Reshaping a minibinder against YwnA

The surface covered by the binder ran along helices and loops of YwnA, a putative HTH-type transcriptional regulator from Methanomassiliicoccales. It combined a largely nonpolar patch with charged side chains and exposed backbone groups. The binder was a 67-residue miniprotein that met it with two helices.

Target sequence: MRIGSQYTVGIHTLLVVAFFDEDKITSEIVATSIGCNPVIVRNVFTKLSKANLLKPGMGKARTRLGRPADEITLYDVFAAVDADDADGIFRMYPVNTHCPVGSEIHDLLSSRFNIAVRSMMNQLSKTTIADLVSELPQEKRCLPEVLRH

Starting binder sequence: NYKNNLRFAEGMLKWLLKRFERLAADIIEAGIKQGDSAEEILRRVEKLRKVYIEQMKEVIEEFKAQQ

Predicted starting complex, target first:
Amino acid sequence: MRIGSQYTVGIHTLLVVAFFDEDKITSEIVATSIGCNPVIVRNVFTKLSKANLLKPGMGKARTRLGRPADEITLYDVFAAVDADDADGIFRMYPVNTHCPVGSEIHDLLSSRFNIAVRSMMNQLSKTTIADLVSELPQEKRCLPEVLRH
Amino acid sequence: NYKNNLRFAEGMLKWLLKRFERLAADIIEAGIKQGDSAEEILRRVEKLRKVYIEQMKEVIEEFKAQQ
């Protein structure tokens, strides 16, 4: 798993949508703001939509948040973009169970790894999209011309 | 707020369940491939289960404390 690439794209997407709430926000606009390929943003749009964090625009409807900004935490974004956790944050290898280290390592590390993950996610759960939007310069809520294409 | 705390608690419980299922499957596979008895394999799975039950209890208690 790579924390960062889709996660920061997800947060950045929701901030653009929430902050420029009177503009038509497209995946191309978000990609220009991030500095990445629009395909990456479209993939993240899908994940955010499935998690009810984003309602992508259709027809005359604008792209908007899927629920109030104070009901979207940074943990919610992580859960949405990292739904496929096949190996998790900490990969474990097949062990030799006839070795006392091998036979105990899964238990020894699982409690410590789980506490570390829960602590990180708990900290992220304390920040909402509303908190972050409120920290942006409110006098600049007009979509910059450089982003309109 | 209550909705955010509930979603977080549910998310952590689901994550812990998924992690337990994956690691238990790995324990079973490794034990079978290495010729271990069913009793030894299941003892390791039970030991892992106890770790995860304790952590799930902590998630529930943390949620209740926030209310």

Binder helix 1 reached from target Glu71, past the target's Tyr75 and Met121 patch, to the target loop around Thr97. Helix 2 lay along target Asp107, Asn114 and Arg118. All structures and binding effects described here were computed, and none was measured in an experiment. Each step made one or two replacements in the parent, the best binder up to that point.

Step 1. The helix 2 replacement p.Gln55Ser was predicted to boost binding. Glutamine had rested against target Asn114 while hydrogen bonding to target Arg118; serine both touched and bonded to Asn114. Binder Leu48 and Val51 also gained contact with target Asp107, so the smaller side chain may have let the helix settle closer, although helix 1 lost some packing. The variant became the parent.

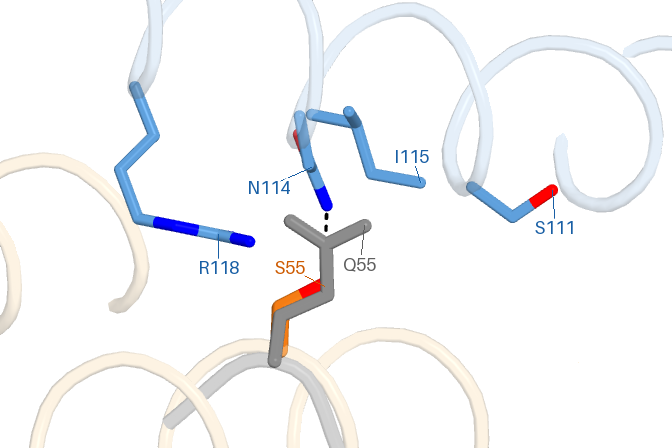
Replacement p.Gln55Ser beside target Asn114 and Arg118, with the old side chain gray, the new one orange and target residues blue. These views use one predicted model apiece and draw its polar contacts as dashes; the text follows the consensus of the predictions, so the two can differ.

Step 2. Together, p.Val59Gln and p.Glu62Asp boosted predicted binding and were carried forward. On helix 2, valine had only grazed target Arg118, whereas glutamine lay against it and formed a hydrogen bond, a natural pairing of amide and guanidinium. The shorter acid at binder position 62 kept its salt bridge to Arg118 but lost a hydrogen bond to target Asn122. This step did not separate the two contributions.

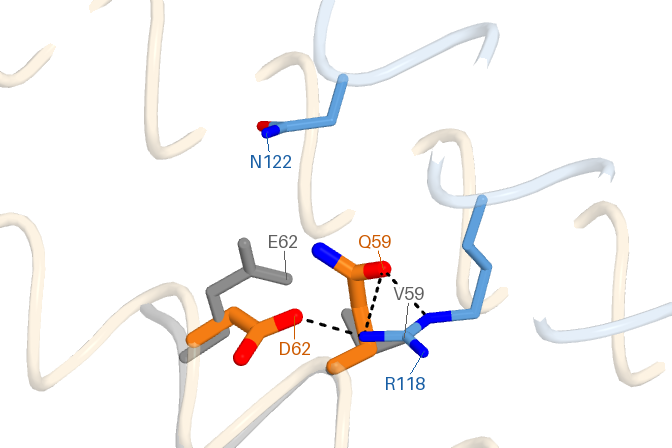
Replacements p.Val59Gln and p.Glu62Asp with target Arg118 and Asn122.

Step 3. Binding was predicted to diminish with p.Phe8Tyr, which was set aside. Either ring, projecting from helix 1, sat against target Tyr75, Met121, Asn122 and Ser125, and tyrosine added hydrogen bonds to the target backbone at Arg118 and Asn122. These bonds perhaps failed to repay the cost of stripping water from the hydroxyl.

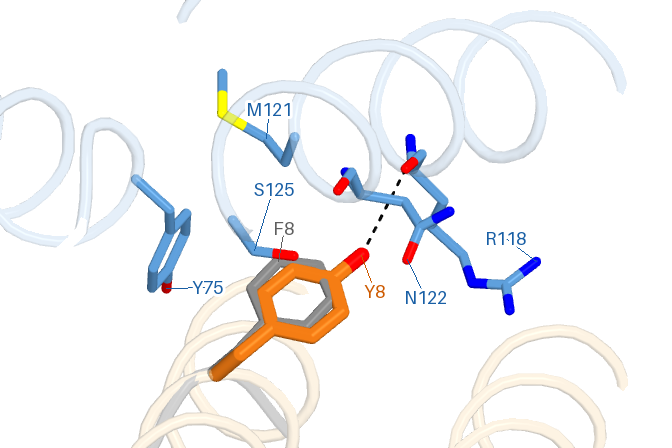
Replacement p.Phe8Tyr among target Tyr75, Met121, Asn122 and Ser125.

Step 4. The charge reversal p.Arg19Glu was predicted to diminish binding greatly. From helix 1, arginine had donated hydrogen bonds to the backbone of target Ala86 and Phe90. Glutamate cannot do this and might have been repelled by target Asp87, although the variant could not be placed reliably on the target. The parent stood.

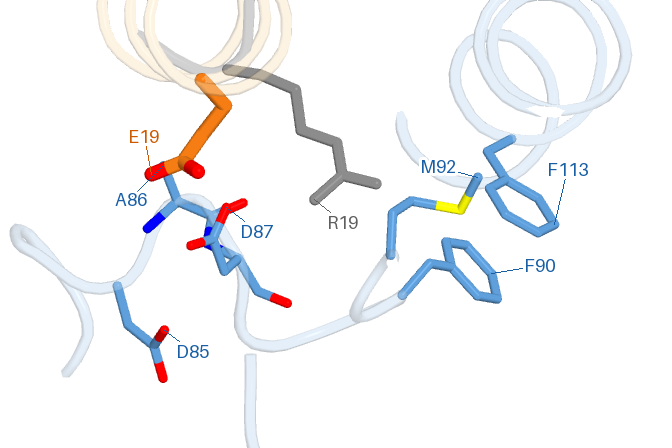
Replacement p.Arg19Glu, overlaid on the parent's pose, near target Ala86, Asp87 and Phe90.

Step 5. Combining p.Arg22Phe with p.Gln34Val sharply diminished modelled binding, and neither was kept. On helix 1, binder Arg22 had paired with target Asp87, while binder Gln34 had hydrogen bonded to the target loop at Val95, Thr97 and His98. No dependable complex emerged. The loss of polar side chains at either site could have been responsible.

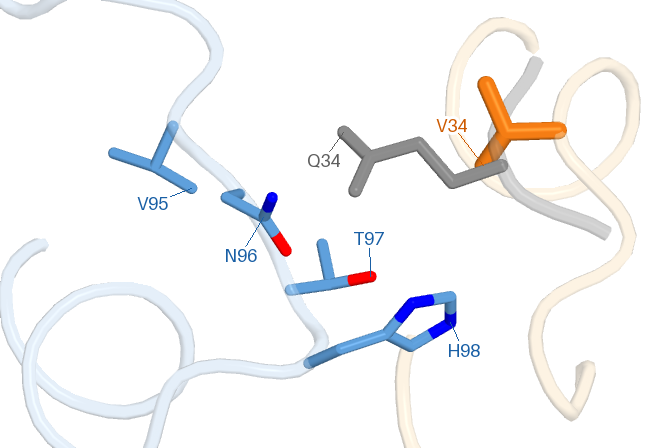
Replacement p.Gln34Val, overlaid on the parent's pose, beside target Val95 to His98.

Step 6. The pair p.Ala30Glu and p.Leu48Arg left predicted binding essentially unchanged. Alanine on helix 1 had contacted target Pro94, which glutamate merely brushed. On helix 2, arginine kept leucine's contact with target His106 and replaced packing against target Asp107 with a salt bridge. Packing lost elsewhere, including that of binder Leu23 on target Met92, may have offset any gain. The parent was retained.

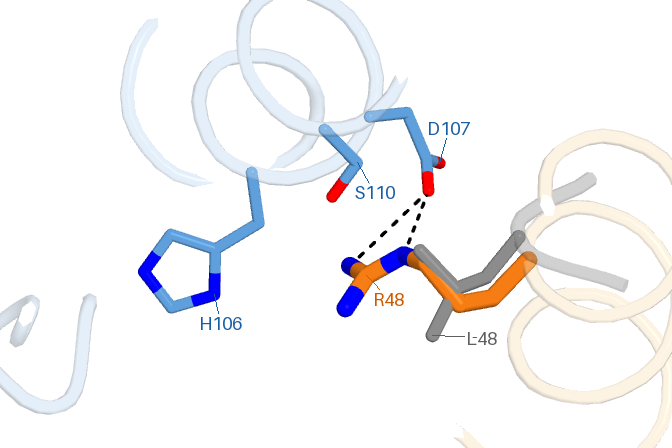
Replacement p.Leu48Arg with target His106, Asp107 and Ser110.

Step 7. With p.Phe8Met and p.Tyr52Leu, binding was predicted to diminish steeply, so both were dropped. Binder Phe8 had covered the target's Tyr75 and Met121 patch, and binder Tyr52 had lain on target Ser110 and Asn114. Aliphatic side chains may have been poor substitutes for these broad, rigid rings, but the variant's position was too uncertain to tell.

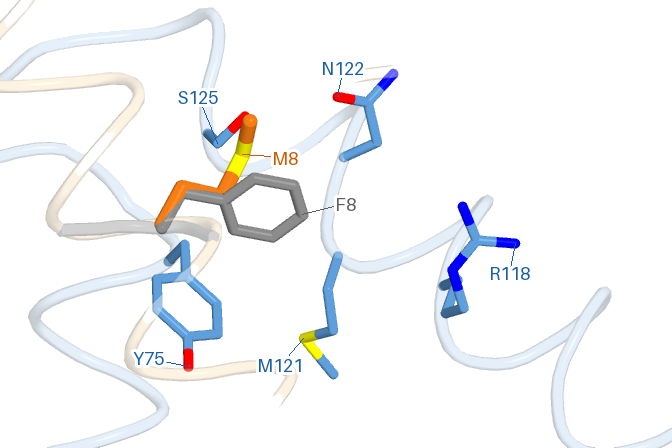
Replacement p.Phe8Met, overlaid on the parent's pose, near target Tyr75 and Met121.

Step 8. Introducing p.Trp15Gln and p.Gln66Pro greatly diminished computed binding, and the parent remained. Tryptophan on helix 1 had touched target Val117, and glutamine near the end of helix 2 had hydrogen bonded to target Asn122. Lost nonpolar surface and disturbance of the helix by proline were both plausible causes, with no trustworthy pose to distinguish them.

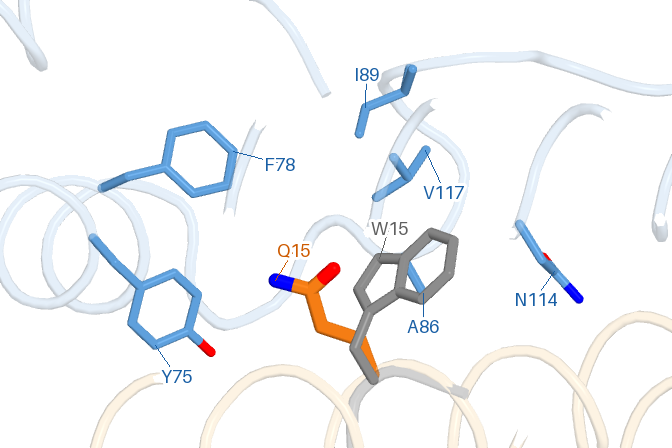
Replacement p.Trp15Gln, overlaid on the parent's pose, near target Tyr75, Ala86 and Val117.

Step 9. The replacement p.Lys3Arg made no appreciable difference to predicted binding and was not adopted. At the start of helix 1, lysine and arginine each formed a salt bridge with target Glu71, suggesting that either positive group served.

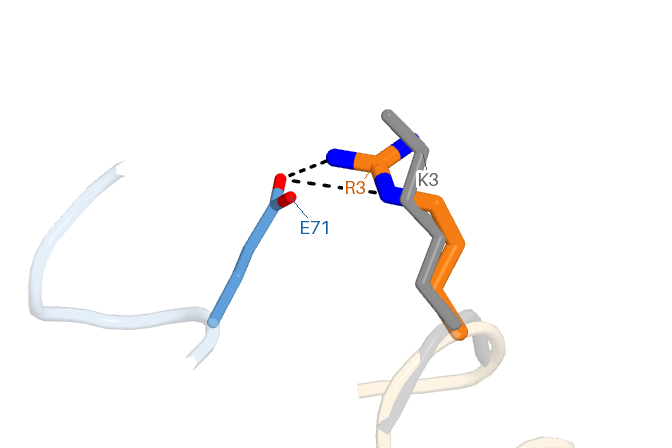
Replacement p.Lys3Arg opposite target Glu71.

Step 10. A variant carrying p.Arg7Val and p.Glu58Arg was predicted to diminish binding severely and was discarded. Binder Arg7, though close to the like charge of target Arg67, had paired with target Asp76 and bonded to the backbone of target Glu71; valine scarcely reached the surface. Binder Glu58 had formed a salt bridge with target Arg118, which the incoming arginine hardly touched. Each helix thus lost an ion pair, the likely source of the penalty.

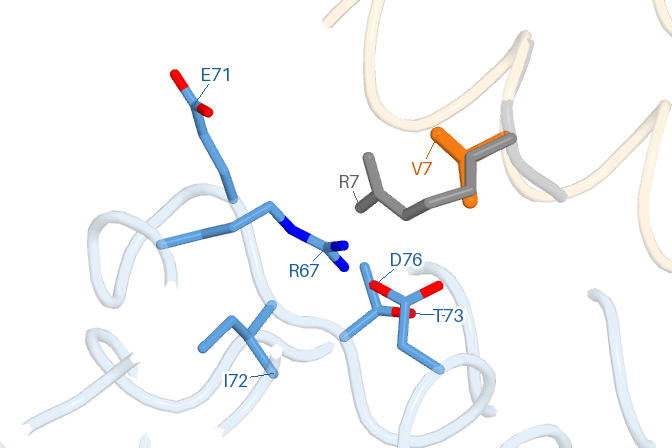
Replacement p.Arg7Val with target Arg67, Glu71 and Asp76.

Step 11. Predicted binding diminished sharply with p.Arg19Leu and p.Gln34Leu, leaving the parent in place. Leucine suits a helix, but its side chain could reproduce neither arginine's hydrogen bonds to the target backbone at Ala86 and Phe90 nor glutamine's at Val95 and Thr97. This explanation remained an inference, because no reliable arrangement of the complex was found.

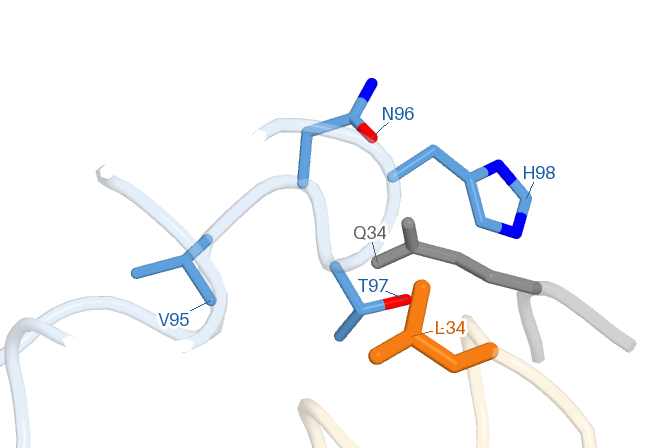
Replacement p.Gln34Leu, overlaid on the parent's pose, beside target Val95 to His98.

Step 12. The replacements p.Asn1Ser and p.Tyr52Phe were predicted to boost binding, and both entered the parent. The binder's terminal asparagine had skimmed target Asp70, while serine made no lasting contact. Phenylalanine preserved the ring's packing against target Ser110 and Asn114 but gave up the hydrogen bond to Asn114. The hydroxyl therefore seemed dispensable, though the gain could not be assigned to either replacement alone.

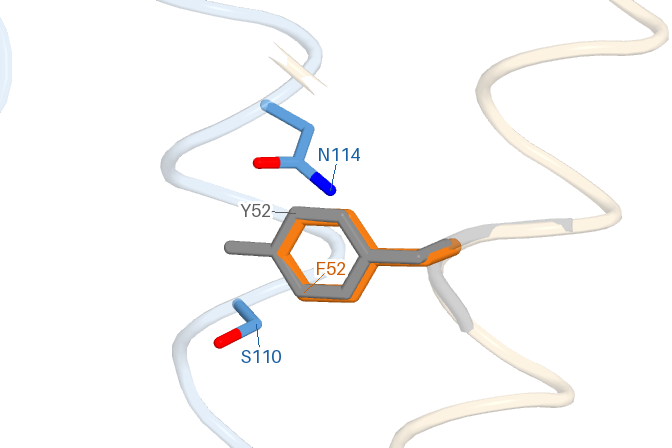
Replacement p.Tyr52Phe against target Ser110 and Asn114.

Step 13. Two reversions, p.Phe52Tyr and p.Gln59Val, greatly diminished modelled binding and were rejected. Tyrosine recovered its hydrogen bond to target Asn114, but valine lost glutamine's bond to target Arg118 and most of its contact there. The backbone of binder Glu58 also lost its bond to that arginine. A looser hold on Arg118 probably contributed, and the returning hydroxyl may have too.

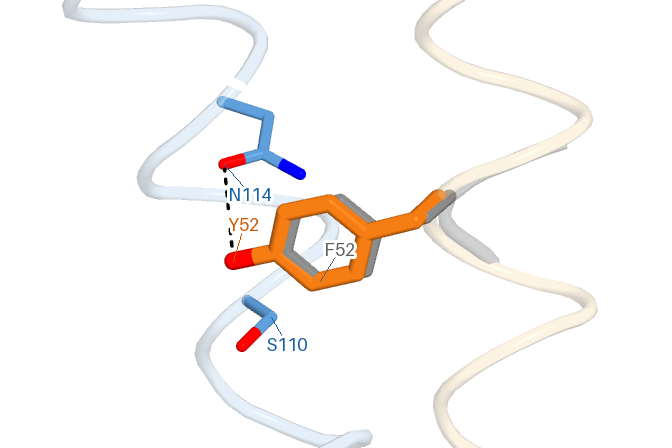
Replacement p.Phe52Tyr against target Ser110 and Asn114.

Step 14. Pairing p.Met12Phe with p.Glu58Phe was predicted to diminish binding, and the parent was kept. Methionine on helix 1 had fitted against target Tyr75, Arg118 and Met121; the stiffer ring touched target Val117 and Arg118 instead. At binder position 58, packing replaced the salt bridge and backbone bond to Arg118. Either poorer coverage of the patch or the missing charge could have explained the decline.

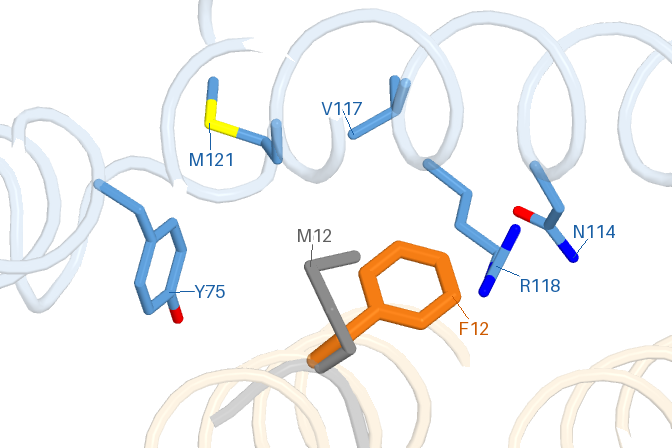
Replacement p.Met12Phe among target Tyr75, Val117, Arg118 and Met121.

Step 15. Computed binding diminished steeply with p.Phe8Tyr and p.Phe52Thr, so neither went forward. Binder Tyr8 again added hydrogen bonds to the target backbone. Threonine lost the ring's contacts with target Ser110 and Asn114, and binder Leu48 came away from target His106 and Asp107. Since p.Phe8Tyr alone had cost less in step 3, albeit in an earlier parent, removing the ring probably added to the damage.

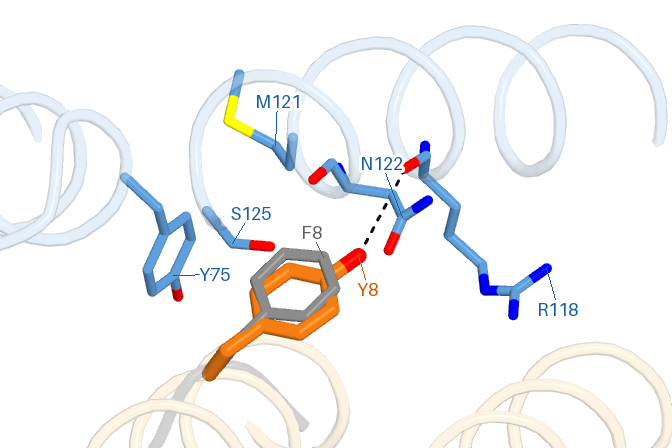
Replacement p.Phe8Tyr with target Tyr75, Arg118, Met121 and Asn122.

Step 16. The combination of p.Arg22Gln and p.Gln59Glu was predicted to diminish binding severely and was abandoned. The first removed the charge that had paired with target Asp87. The second put an acid in place of the amide bonded to target Arg118. That might look favorable, but it could have crowded negative charge between binder Glu58 and Asp62. Without a credible pose, the cause stayed unresolved.

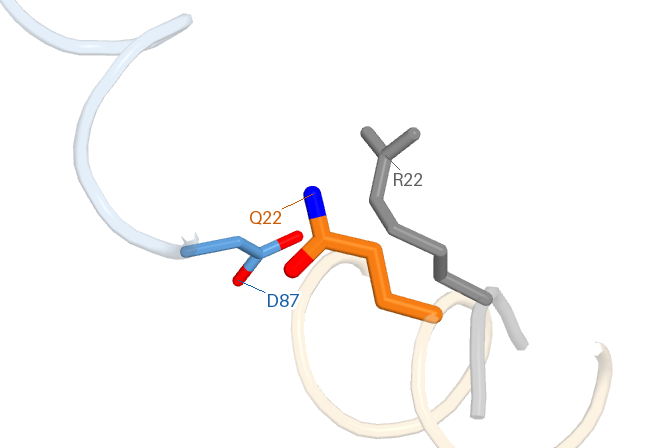
Replacement p.Arg22Gln, overlaid on the parent's pose, opposite target Asp87.

Step 17. With p.Met12Glu and p.Asp62Glu, predicted binding was greatly diminished, and the parent stood. Binder Glu62 kept the salt bridge to target Arg118. Binder Glu12 still touched target Tyr75 and Met121 and now hydrogen bonded to Tyr75, but lost methionine's contact with Arg118. The binder shifted, and its Arg19 no longer paired with target Asp87. Placing a charge on the nonpolar patch was the likelier cause.

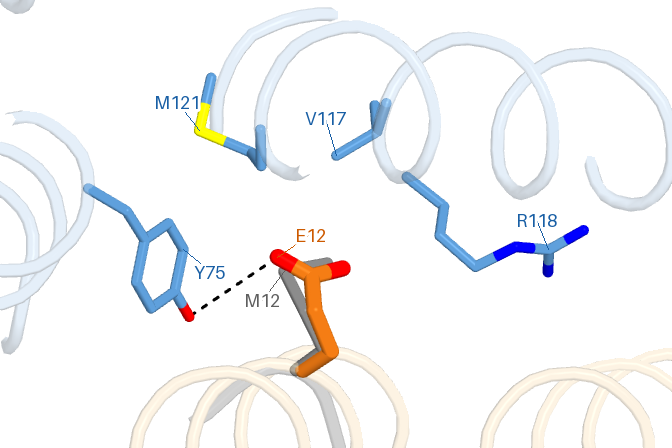
Replacement p.Met12Glu among target Tyr75, Val117, Arg118 and Met121.

Step 18. On its own, p.Gln59Met was predicted to diminish binding sharply, and it was not kept. Methionine lay against target Arg118 as glutamine had, but without the hydrogen bond. Binder Glu58 lost its backbone bond to that arginine, and binder Met12 left target Tyr75. Because the two side chains are similar in size, the result suggested that the amide mattered more than bulk.

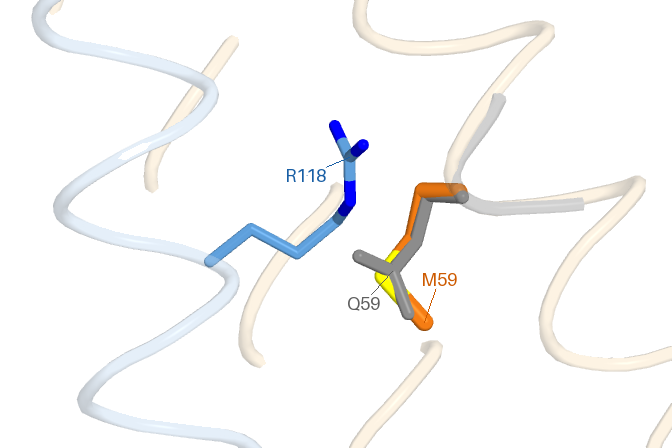
Replacement p.Gln59Met beside target Arg118.

The best design came from step 12 and carried p.Asn1Ser, p.Tyr52Phe, p.Gln55Ser, p.Val59Gln and p.Glu62Asp. It was predicted to bind far better than the starting binder, and its interface was modelled with confidence.

Final binder sequence: SYKNNLRFAEGMLKWLLKRFERLAADIIEAGIKQGDSAEEILRRVEKLRKVFIESMKEQIEDFKAQQ

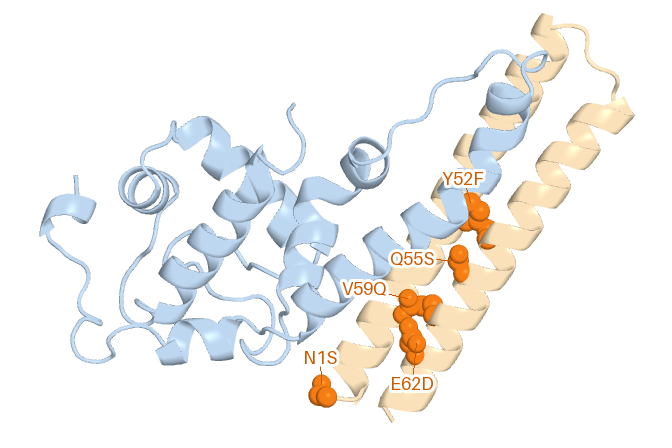
The final complex, with the target pale blue, the binder pale orange and side chains that differ from the start as orange spheres.

On helix 2, the predictions favored a binder that surrounded target Arg118 with a neutral amide at position 59 and acids at 58 and 62. Opposite target Asn114, they favored a small serine at binder position 55 and an aromatic ring at 52, which did not need a hydroxyl. On helix 1, they favored nonpolar Phe8, Met12 and Trp15 over the target's Tyr75, Val117 and Met121. The polar anchors were binder Arg7 at target Asp76, binder Arg19 and Arg22 at target Asp87, and binder Gln34 at the target's Thr97 loop. Binder position 3 accepted lysine or arginine.

Single replacements supported the choices at binder positions 8, 19, 55 and 59, while preferences drawn from paired changes were less certain. Overall, the predictions argued against adding a hydroxyl or charge over the nonpolar patch, removing interface rings, reversing paired charges, and exchanging polar anchors for hydrophobic side chains.